The target was a SET domain-containing protein from Actinomycetes.

Target sequence: MSTSTFYEVADDRPAGAGLVAAAPIAAGTAVADFADRPVHTVPSVYTIQVGVAEHVDSPTVRYLNHSCAANVFVDTVARIVITMRAIGQGEELTFFYPSTEWAMVRPFACLCAAPDCIGMVQGAYFLPSDVLARYPLSPHIRKLDADRGGPSRDRPPVPGSGS

Starting binder sequence: NEEEEDYYRGRLRIRVKDGNGRIIRTIDREMSASEVEEVARELAEMRERALANGQSLYAEVEGAELVEEFAEAFNREVARRAAQ

Predicted starting complex, target first:
């Protein structure tokens, strides 16, 4: 795999490590491709969910941090990371974790400056449908959101299961 | 039963980092559900101040037994403060 010209790993981000733009990136640019990665049924803190019970570990995608005002979208069908707007050099690449993650292995409290910050980042299951509707979502998240309207909310799902 | 609610329920670890990755607050102890609510209010207050200052913070939250209780309390406090 050739070295990316779009980003580098930086270790000085609020969440620890993150991806930062190595040069300006135009909107609509595919900056990473993870289609060649094997699919697992067991999630980890390093995987990204790509289907109801499908998870992928990618050496570069694992460094993408969450933002409630994200600038990239992780397209789980095409298996690419694509910019949603122009990104300046040195700007961190971030995606909205609930757009792919139904129930996260390691939730956290987001204390970002975004006006619409969701607070606790636990996965899409833990957000009301009207909050989820504000964001572009992966197909498996849209399906799970549509399906949950019947069952009780008394029992949290098993992390990573998509249930 | 209030005695069962105050019985030790688990360990909660929270590490708050600033924009340079420096840890500025650590909470790492066993606590009851009512103590989790106090921690959630503290974190919600920190969030409110960070928003007012245009700064981002990051809070790692671990604790299998208490993470959901913390999340519920934290999100409730965030919503309450936004309604003011």
């Amino acid at each position: 795999m050739s070295t990316s010209t779009f980003y580098e790993v930086a270790d000085d981000r609020p969440a620890g490590a993150g991806l930062v733009a190595a040069a300006p990136i135009a909107a609509g640019t595919a900056v990473a491709d993870f289609a060649d990665r094997p699919v697992h049924t067991v999630p980890s803190v390093y995987t990204i969910q790509v289907g109801v019970a499908e998870h992928v570990d990618s050496p570069t995608v694992r460094y993408l941090n969450h933002s409630c005002a994200a600038n990239v979208f992780v397209d789980t069908v095409a298996r690419i990371v694509i910019t949603m707007r122009a990104i300046g050099q040195g700007e961190e690449l971030t995606f909205f974790y609930p757009s792919t993650e139904w129930a996260m292995v390691r939730p956290f409290a987001c204390l970002c400056a975004a006006p619409d910050c969701i607070g606790m980042v636990q996965g899409a299951y833990f957000l009301p449908s009207d909050v989820l509707a504000r964001y572009p979502l992966s197909p498996h998240i849209r399906k799970l959101d549509a399906d949950r309207g019947g069952p009780s909310r008394d029992r949290p799902p098993v992390p990573g299961s998509g249930s | 039963n209030e005695e069962e609610e105050d019985y030790y329920r688990g360990r909660l670890r929270i590490r708050v980092k600033d924009g340079n990755g420096r840890i500025i607050r650590t909470i790492d102890r066993e606590m009851s559900a009512s103590e989790v609510e106090e921690v959630a209010r503290e974190l919600a207050e920190m969030r409110e101040r960070a928003l007012a200052n245009g700064q981002s913070l990051y809070a790692e939250v671990e604790g299998a037994e208490l993470v959901e209780e913390f999340a519920e309390a934290f999100n409730r406090e965030v919503a309450r403060r936004a309604a003011q």

Every structure and outcome described here is a computed prediction, not an experimental measurement.

The first trial put isoleucine in place of the binder's Ala59 and methionine in place of Ala71. The predicted effect was a looser hold on the target. Both mutations added hydrophobic bulk, on the third strand and third helix respectively. Neither version could be placed reliably on the target, so no contacts explained the result. The starting design remained the incumbent, the best design so far.

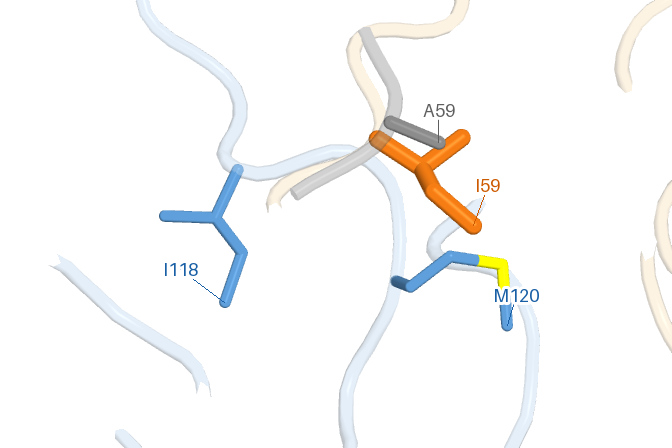
Isoleucine in place of Ala59 near target Ile118 and Met120, with the old binder overlaid on the new pose; old side chains are gray, new ones orange and target residues blue. These views use one predicted model apiece and draw its polar contacts as dashes; the text counts only contacts that most of the models share.

With glutamate in place of loop residue Gln55 and arginine in place of Glu68 on the third helix, the modelled complex appeared less stable than the incumbent's. One mutation added a negative charge and the other reversed one. The binder's position remained uncertain, leaving no structural explanation, and both were dropped.

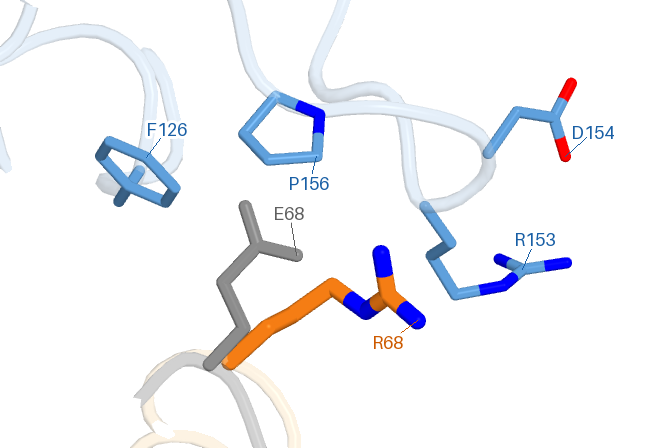
Arginine in place of Glu68, with target Phe126, Arg153, Asp154 and Pro156.

Next came proline in place of Gly19 and arginine in place of Leu51, both in loops, and the computed effect was favorable for binding. The binder now settled into a definite position. Pro19 grazed target Pro14, while Arg51 lay against target Ala113 and hydrogen-bonded to the backbone of Ala114. Proline can stiffen a loop, and arginine can reach backbone oxygens that leucine's side chain cannot bond to, so either might have helped. The pair became part of the incumbent.

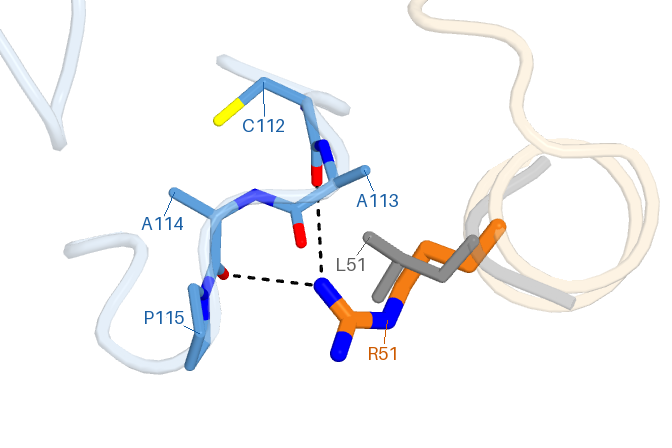
Arginine in place of Leu51, with target Cys112, Ala113, Ala114 and Pro115.

Arginine in place of Gln55, phenylalanine in place of Leu57 and glutamate in place of Ala59 made a predicted binder far poorer than the incumbent. Gln55 had only brushed target Leu111, but Leu57 had rested on it and paired with its backbone, and Ala59 had paired with the backbone of target Ala109. The variant had no dependable placement. Such pairing needs the chains close together, which larger side chains may have prevented. All three mutations were discarded.

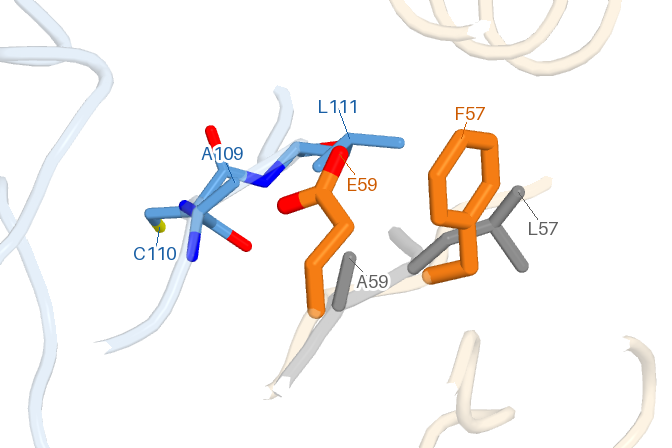
Glutamate in place of Ala59 and phenylalanine in place of Leu57, overlaid on the earlier pose with target Ala109, Cys110 and Leu111.

With threonine in place of Ser56, the binder's modelled grip was looser than before. This loop serine had sat against target Cys112, and after the mutation the binder could no longer be located with confidence. Threonine keeps the hydroxyl and adds a methyl group, which this version of the loop may have accommodated poorly. Serine stayed.

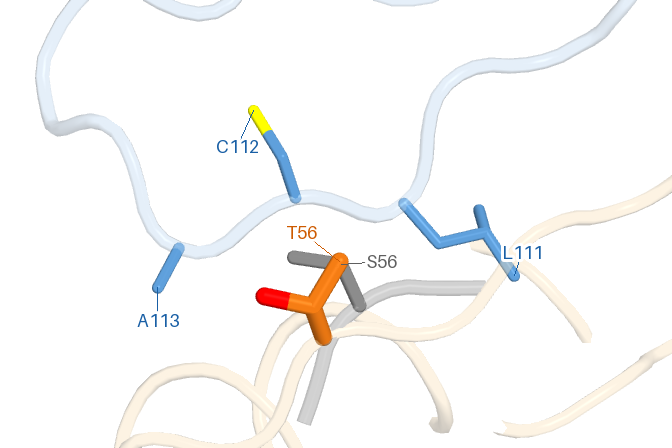
Threonine in place of Ser56, with target Leu111, Cys112 and Ala113.

Calculations on methionine in place of Pro19 and leucine in place of Tyr58 suggested essentially unchanged binding. Met19 skimmed target Ala15 much as proline had skimmed Pro14. On the third strand, Leu58 took over tyrosine's contact with target Phe108, so a hydrophobic side chain seemed sufficient there at this stage. The incumbent was retained.

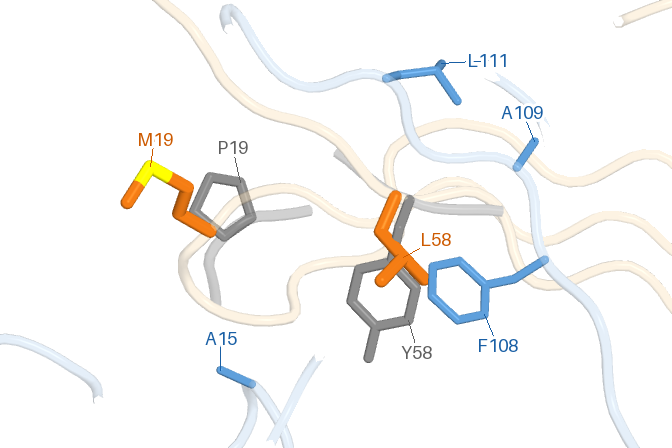
Leucine in place of Tyr58 and methionine in place of Pro19, with target Ala15, Phe108, Ala109 and Leu111.

The seventh trial put lysine in place of both Arg47, on the second helix, and Val78, on the third. The predicted hold became tighter. Arg47 had leaned on target Leu111; Lys47 kept that contact, reached Cys117 and hydrogen-bonded to the backbone of Cys112. Val78 had made no lasting contact, whereas Lys78 bonded to the backbone of target Cys117 and lay across Gly119. Lysine's long stem and terminal amine seemed well suited to this loop's backbone oxygens. Although Arg51 lost its contact with target Ala113, both lysines were carried forward.

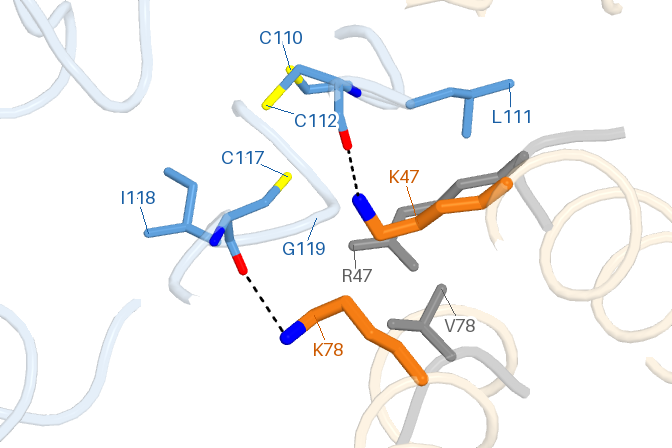
Lysine in place of Arg47 and Val78, with target Leu111, Cys112, Cys117 and Gly119.

Carrying arginine in place of Glu68, this time alone, the computed complex appeared much less stable than the incumbent's. The glutamate had rested against target Phe126, and the mutant had no trustworthy position on the target. Arginine's length or reversed charge may have been at fault, though the contacts could not distinguish these. It was rejected.

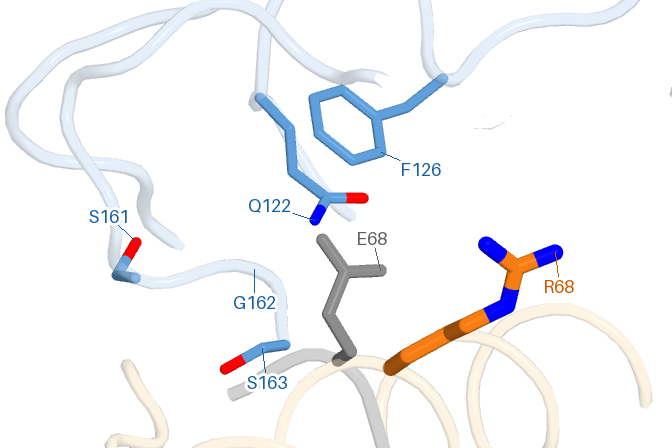
Arginine in place of Glu68, overlaid on the earlier pose with target Gln122 and Phe126.

Valine in place of loop residue Ile23, with aspartate in place of Glu48 on the second helix, had a favorable predicted effect on binding. Both mutations shortened a side chain, and neither position touched the target consistently before or after. Arg51 regained its contact with target Ala113, hinting at an indirect adjustment, but the contacts explained little else. Both entered the incumbent.

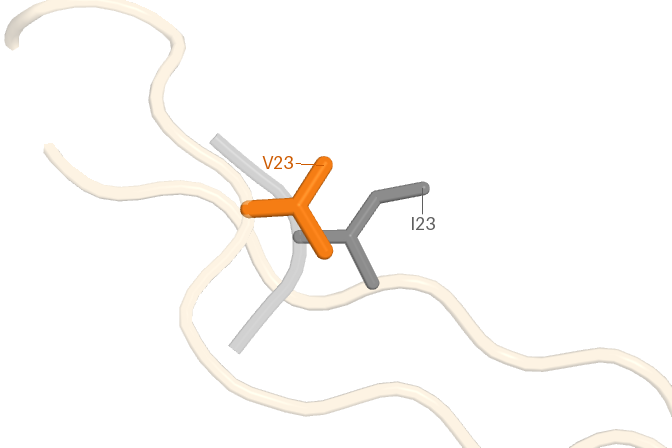
Valine in place of Ile23, with no target residue near enough to draw.

A binder with leucine in place of Met46, glutamate in place of Arg49 and threonine in place of Ser56 was predicted to be far poorer than the incumbent. On the second helix, Leu46 met target Leu111 more fully than methionine had, while position 49 stayed clear of the target. Ser56 had contacted target Cys112 and hydrogen-bonded to the backbone of Ala113; Thr56 did neither and merely grazed Pro14. The loop had apparently shifted, though any of the mutations could have contributed. None was kept.

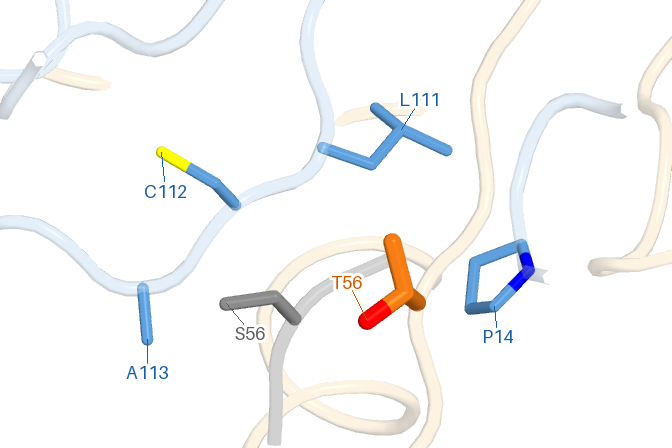
Threonine in place of Ser56, with target Pro14, Leu111, Cys112 and Ala113.

Threonine in place of Ser56 was then combined with leucine in place of Glu69 and alanine in place of Arg80. The modelled grip was tighter than before. Thr56 stayed against target Cys112 but lacked serine's bond to Ala113, and the other two positions, on the third helix, had no persistent target contact in either design.

Elsewhere, Pro19 gained a backbone hydrogen bond to target Asn65 and Met46 settled onto Leu111, while Arg15 approached the like-charged target Arg106. Tyr58 lost contact with target Ala15, and Glu68 drew back from Phe126. All three mutations were adopted. Given threonine's earlier results, its effect probably depended on the surrounding sequence.

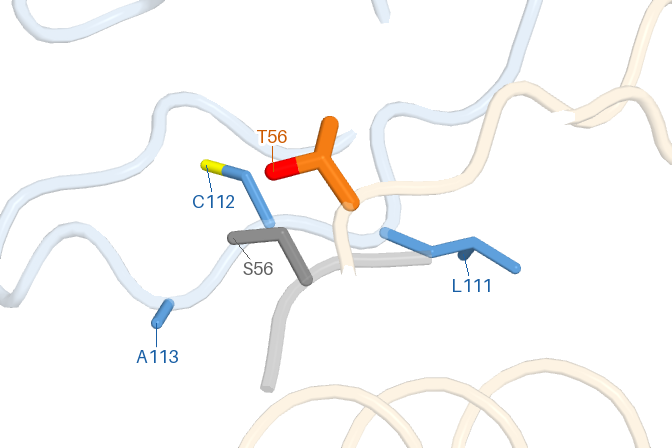
Threonine in place of Ser56, with target Leu111, Cys112 and Ala113.

Modelling valine in place of Leu57 and methionine in place of Asn75 suggested much poorer binding. Leu57 had held target Leu111 through both side chain and backbone. Asn75, on the third helix, had touched target Met120 and hydrogen-bonded to its backbone. Valine has less reach than leucine, and methionine lacks asparagine's amide, so either might explain why the binder no longer found a clear position. The incumbent stood.

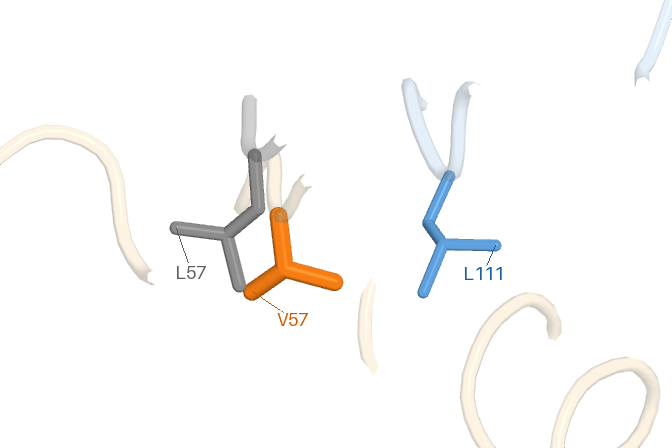
Valine in place of Leu57, with target Leu111.

The following trial put phenylalanine in place of both Leu57 and Ala71. The predicted hold was far looser. Leu57 had fitted against target Leu111 and the small Ala71 against Met120, and with the rings present the placement became unreliable. Crowding was a plausible cause, though neither position was tested alone. Both mutations were set aside.

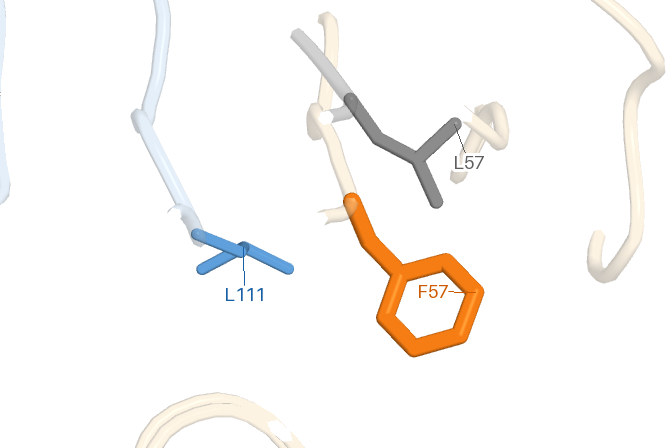
Phenylalanine in place of Leu57, with target Leu111.

With leucine in place of Val61 and asparagine in place of Lys78, the modelled complex appeared far less stable than the incumbent's. Val61, on the third strand, had paired with the backbone of target Pro107; Leu61 instead pressed against Phe108 and Met120. Asn78, probably too short, lost lysine's contacts with target Cys117 and Gly119. Pro19 and Tyr58 also let go of target Asn65, while Arg15 moved away from Arg106. New hydrophobic contact apparently could not repay the lost hydrogen bonds, and the variant was dropped.

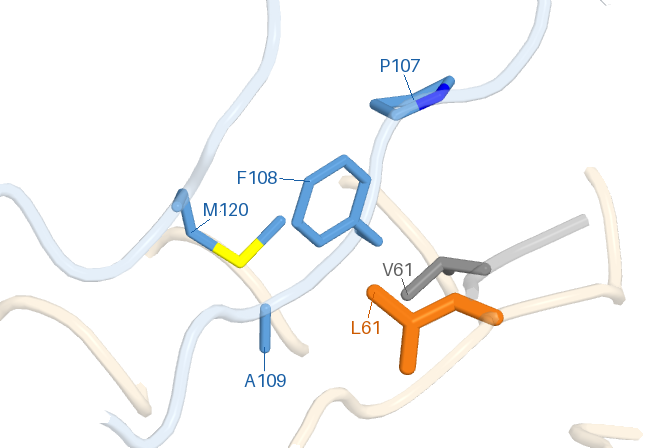
Leucine in place of Val61, with target Pro107, Phe108, Ala109 and Met120.

Aspartate in place of Thr56, with arginine in place of Tyr58, had a strongly unfavorable computed effect on binding. Asp56 kept the contact with target Cys112 and restored the bond to Ala113. However, Tyr58 had by now spanned target Asn65, His66 and Phe108, hydrogen-bonding to the His66 backbone, and Arg58 retained only Phe108. Pro19 also lost its bond to target Asn65, and Lys47 a bond to the Cys110 backbone. These losses seemed to outweigh the gain, and the incumbent remained.

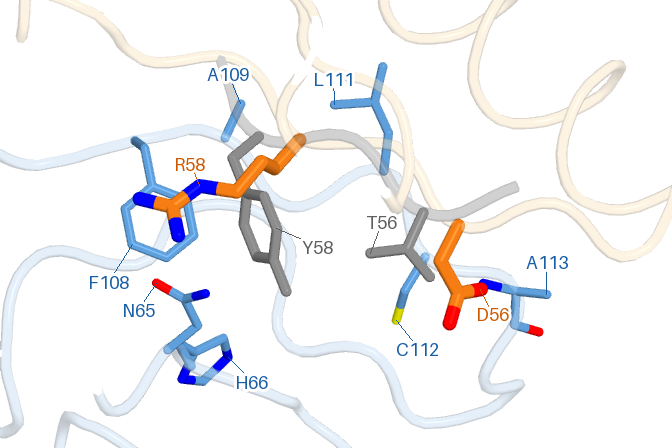
Arginine in place of Tyr58 and aspartate in place of Thr56, with target Asn65, His66, Phe108, Cys112 and Ala113.

Proline in place of Gln55 gave a binder predicted to be better than the incumbent. Glutamine had just brushed target Leu111, and proline made no sustained contact. Elsewhere, Ala50 replaced Arg51 against target Ala113, Glu62 came to rest on Arg106, and Lys47 lost its bond to Cys110. Proline restricts the backbone, so it may have helped by shaping the loop leading into the paired strand. It was carried forward.

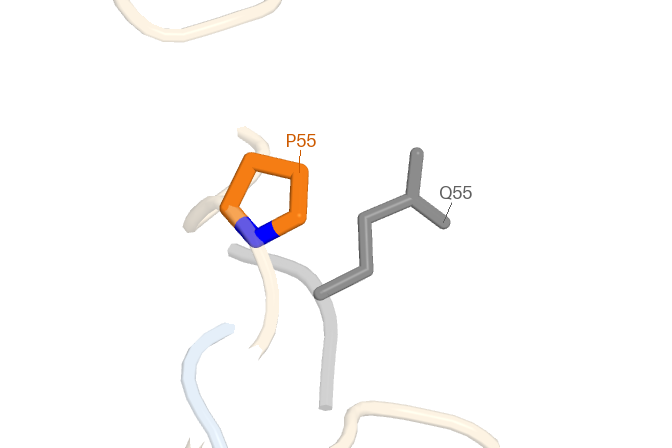
Proline in place of Gln55, with no target residue close enough to show.

With aspartate in place of Glu68, the computed grip was about as tight as before. Glutamate had been making only glancing contact with target Gln122 and Phe126, and the shorter aspartate gave that up while keeping the charge. Those contacts therefore seemed dispensable, although arginine had been poorly tolerated here. Glu68 stayed.

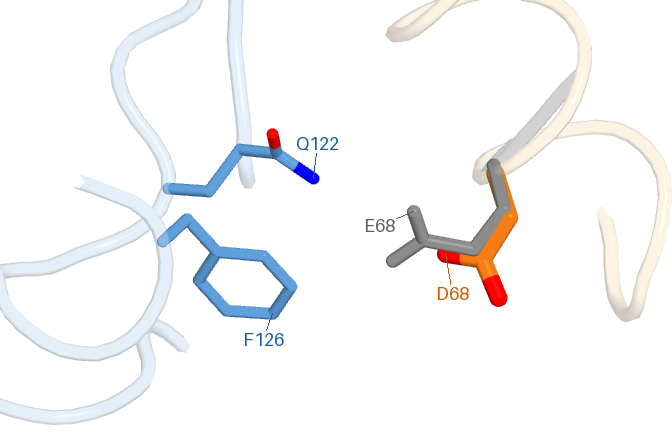
Aspartate in place of Glu68, with target Gln122 and Phe126.

Calculations on phenylalanine in place of Tyr58 and tryptophan in place of Glu62 suggested far poorer binding. Tyr58 had covered target Asn65, His66 and Phe108 and bonded to the His66 backbone, while Glu62, on the same strand, had formed a salt bridge with target Arg106. The mutations removed a hydroxyl and a negative charge, and the binder's position became uncertain. Either loss could have been responsible, and neither mutation was kept.

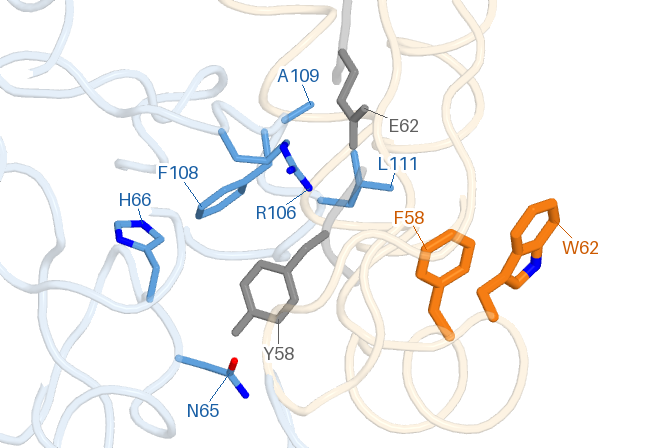
Tryptophan in place of Glu62 and phenylalanine in place of Tyr58, overlaid on the earlier pose with target Asn65, His66, Arg106 and Phe108.

The best design overall was the incumbent from the sixteenth trial, with a confidently modelled interface and far better predicted binding than the start. It had acquired Pro19, Val23, Lys47, Asp48, Arg51, Pro55, Thr56, Leu69, Lys78 and Ala80.

Final binder sequence: NEEEEDYYRGRLRIRVKDPNGRVIRTIDREMSASEVEEVARELAEMKDRARANGPTLYAEVEGAELVELFAEAFNREKAARAAQ

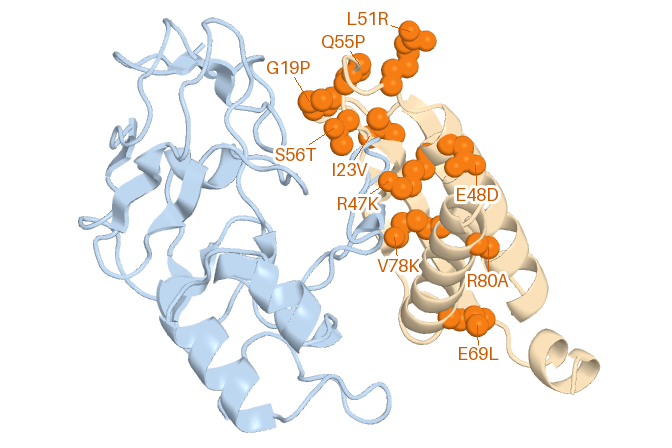
The whole final complex, with the target pale blue, the binder pale orange and side chains differing from the start as orange spheres.

The predictions favored a binder that paired its backbone with target Pro107, Ala109 and Leu111, through Val61, Ala59 and Leu57 respectively. Hydrophobic side chains flanked this pairing: binder Met46 and Leu57 met target Leu111, Phe70 and Phe74 covered Ala109 and Met120, and small Ala71 fitted against Met120.

Around that core, the models favored long lysines at binder positions 47 and 78 and an amide at 75, reaching the backbones of target Cys112, Cys117 and Met120 respectively. Tyrosine at 58 bridged target His66 and Phe108, glutamates at 60 and 62 complemented Arg106, and proline suited the loop at 55.

The predictions argued against arginine at binder position 68 and against variants that replaced Leu57, enlarged Ala59, Val61 or Ala71, or removed the polar groups at 62 and 75 or lysine's reach at 78. Most of those mutations came in combinations, so the individual cautions remained inferences.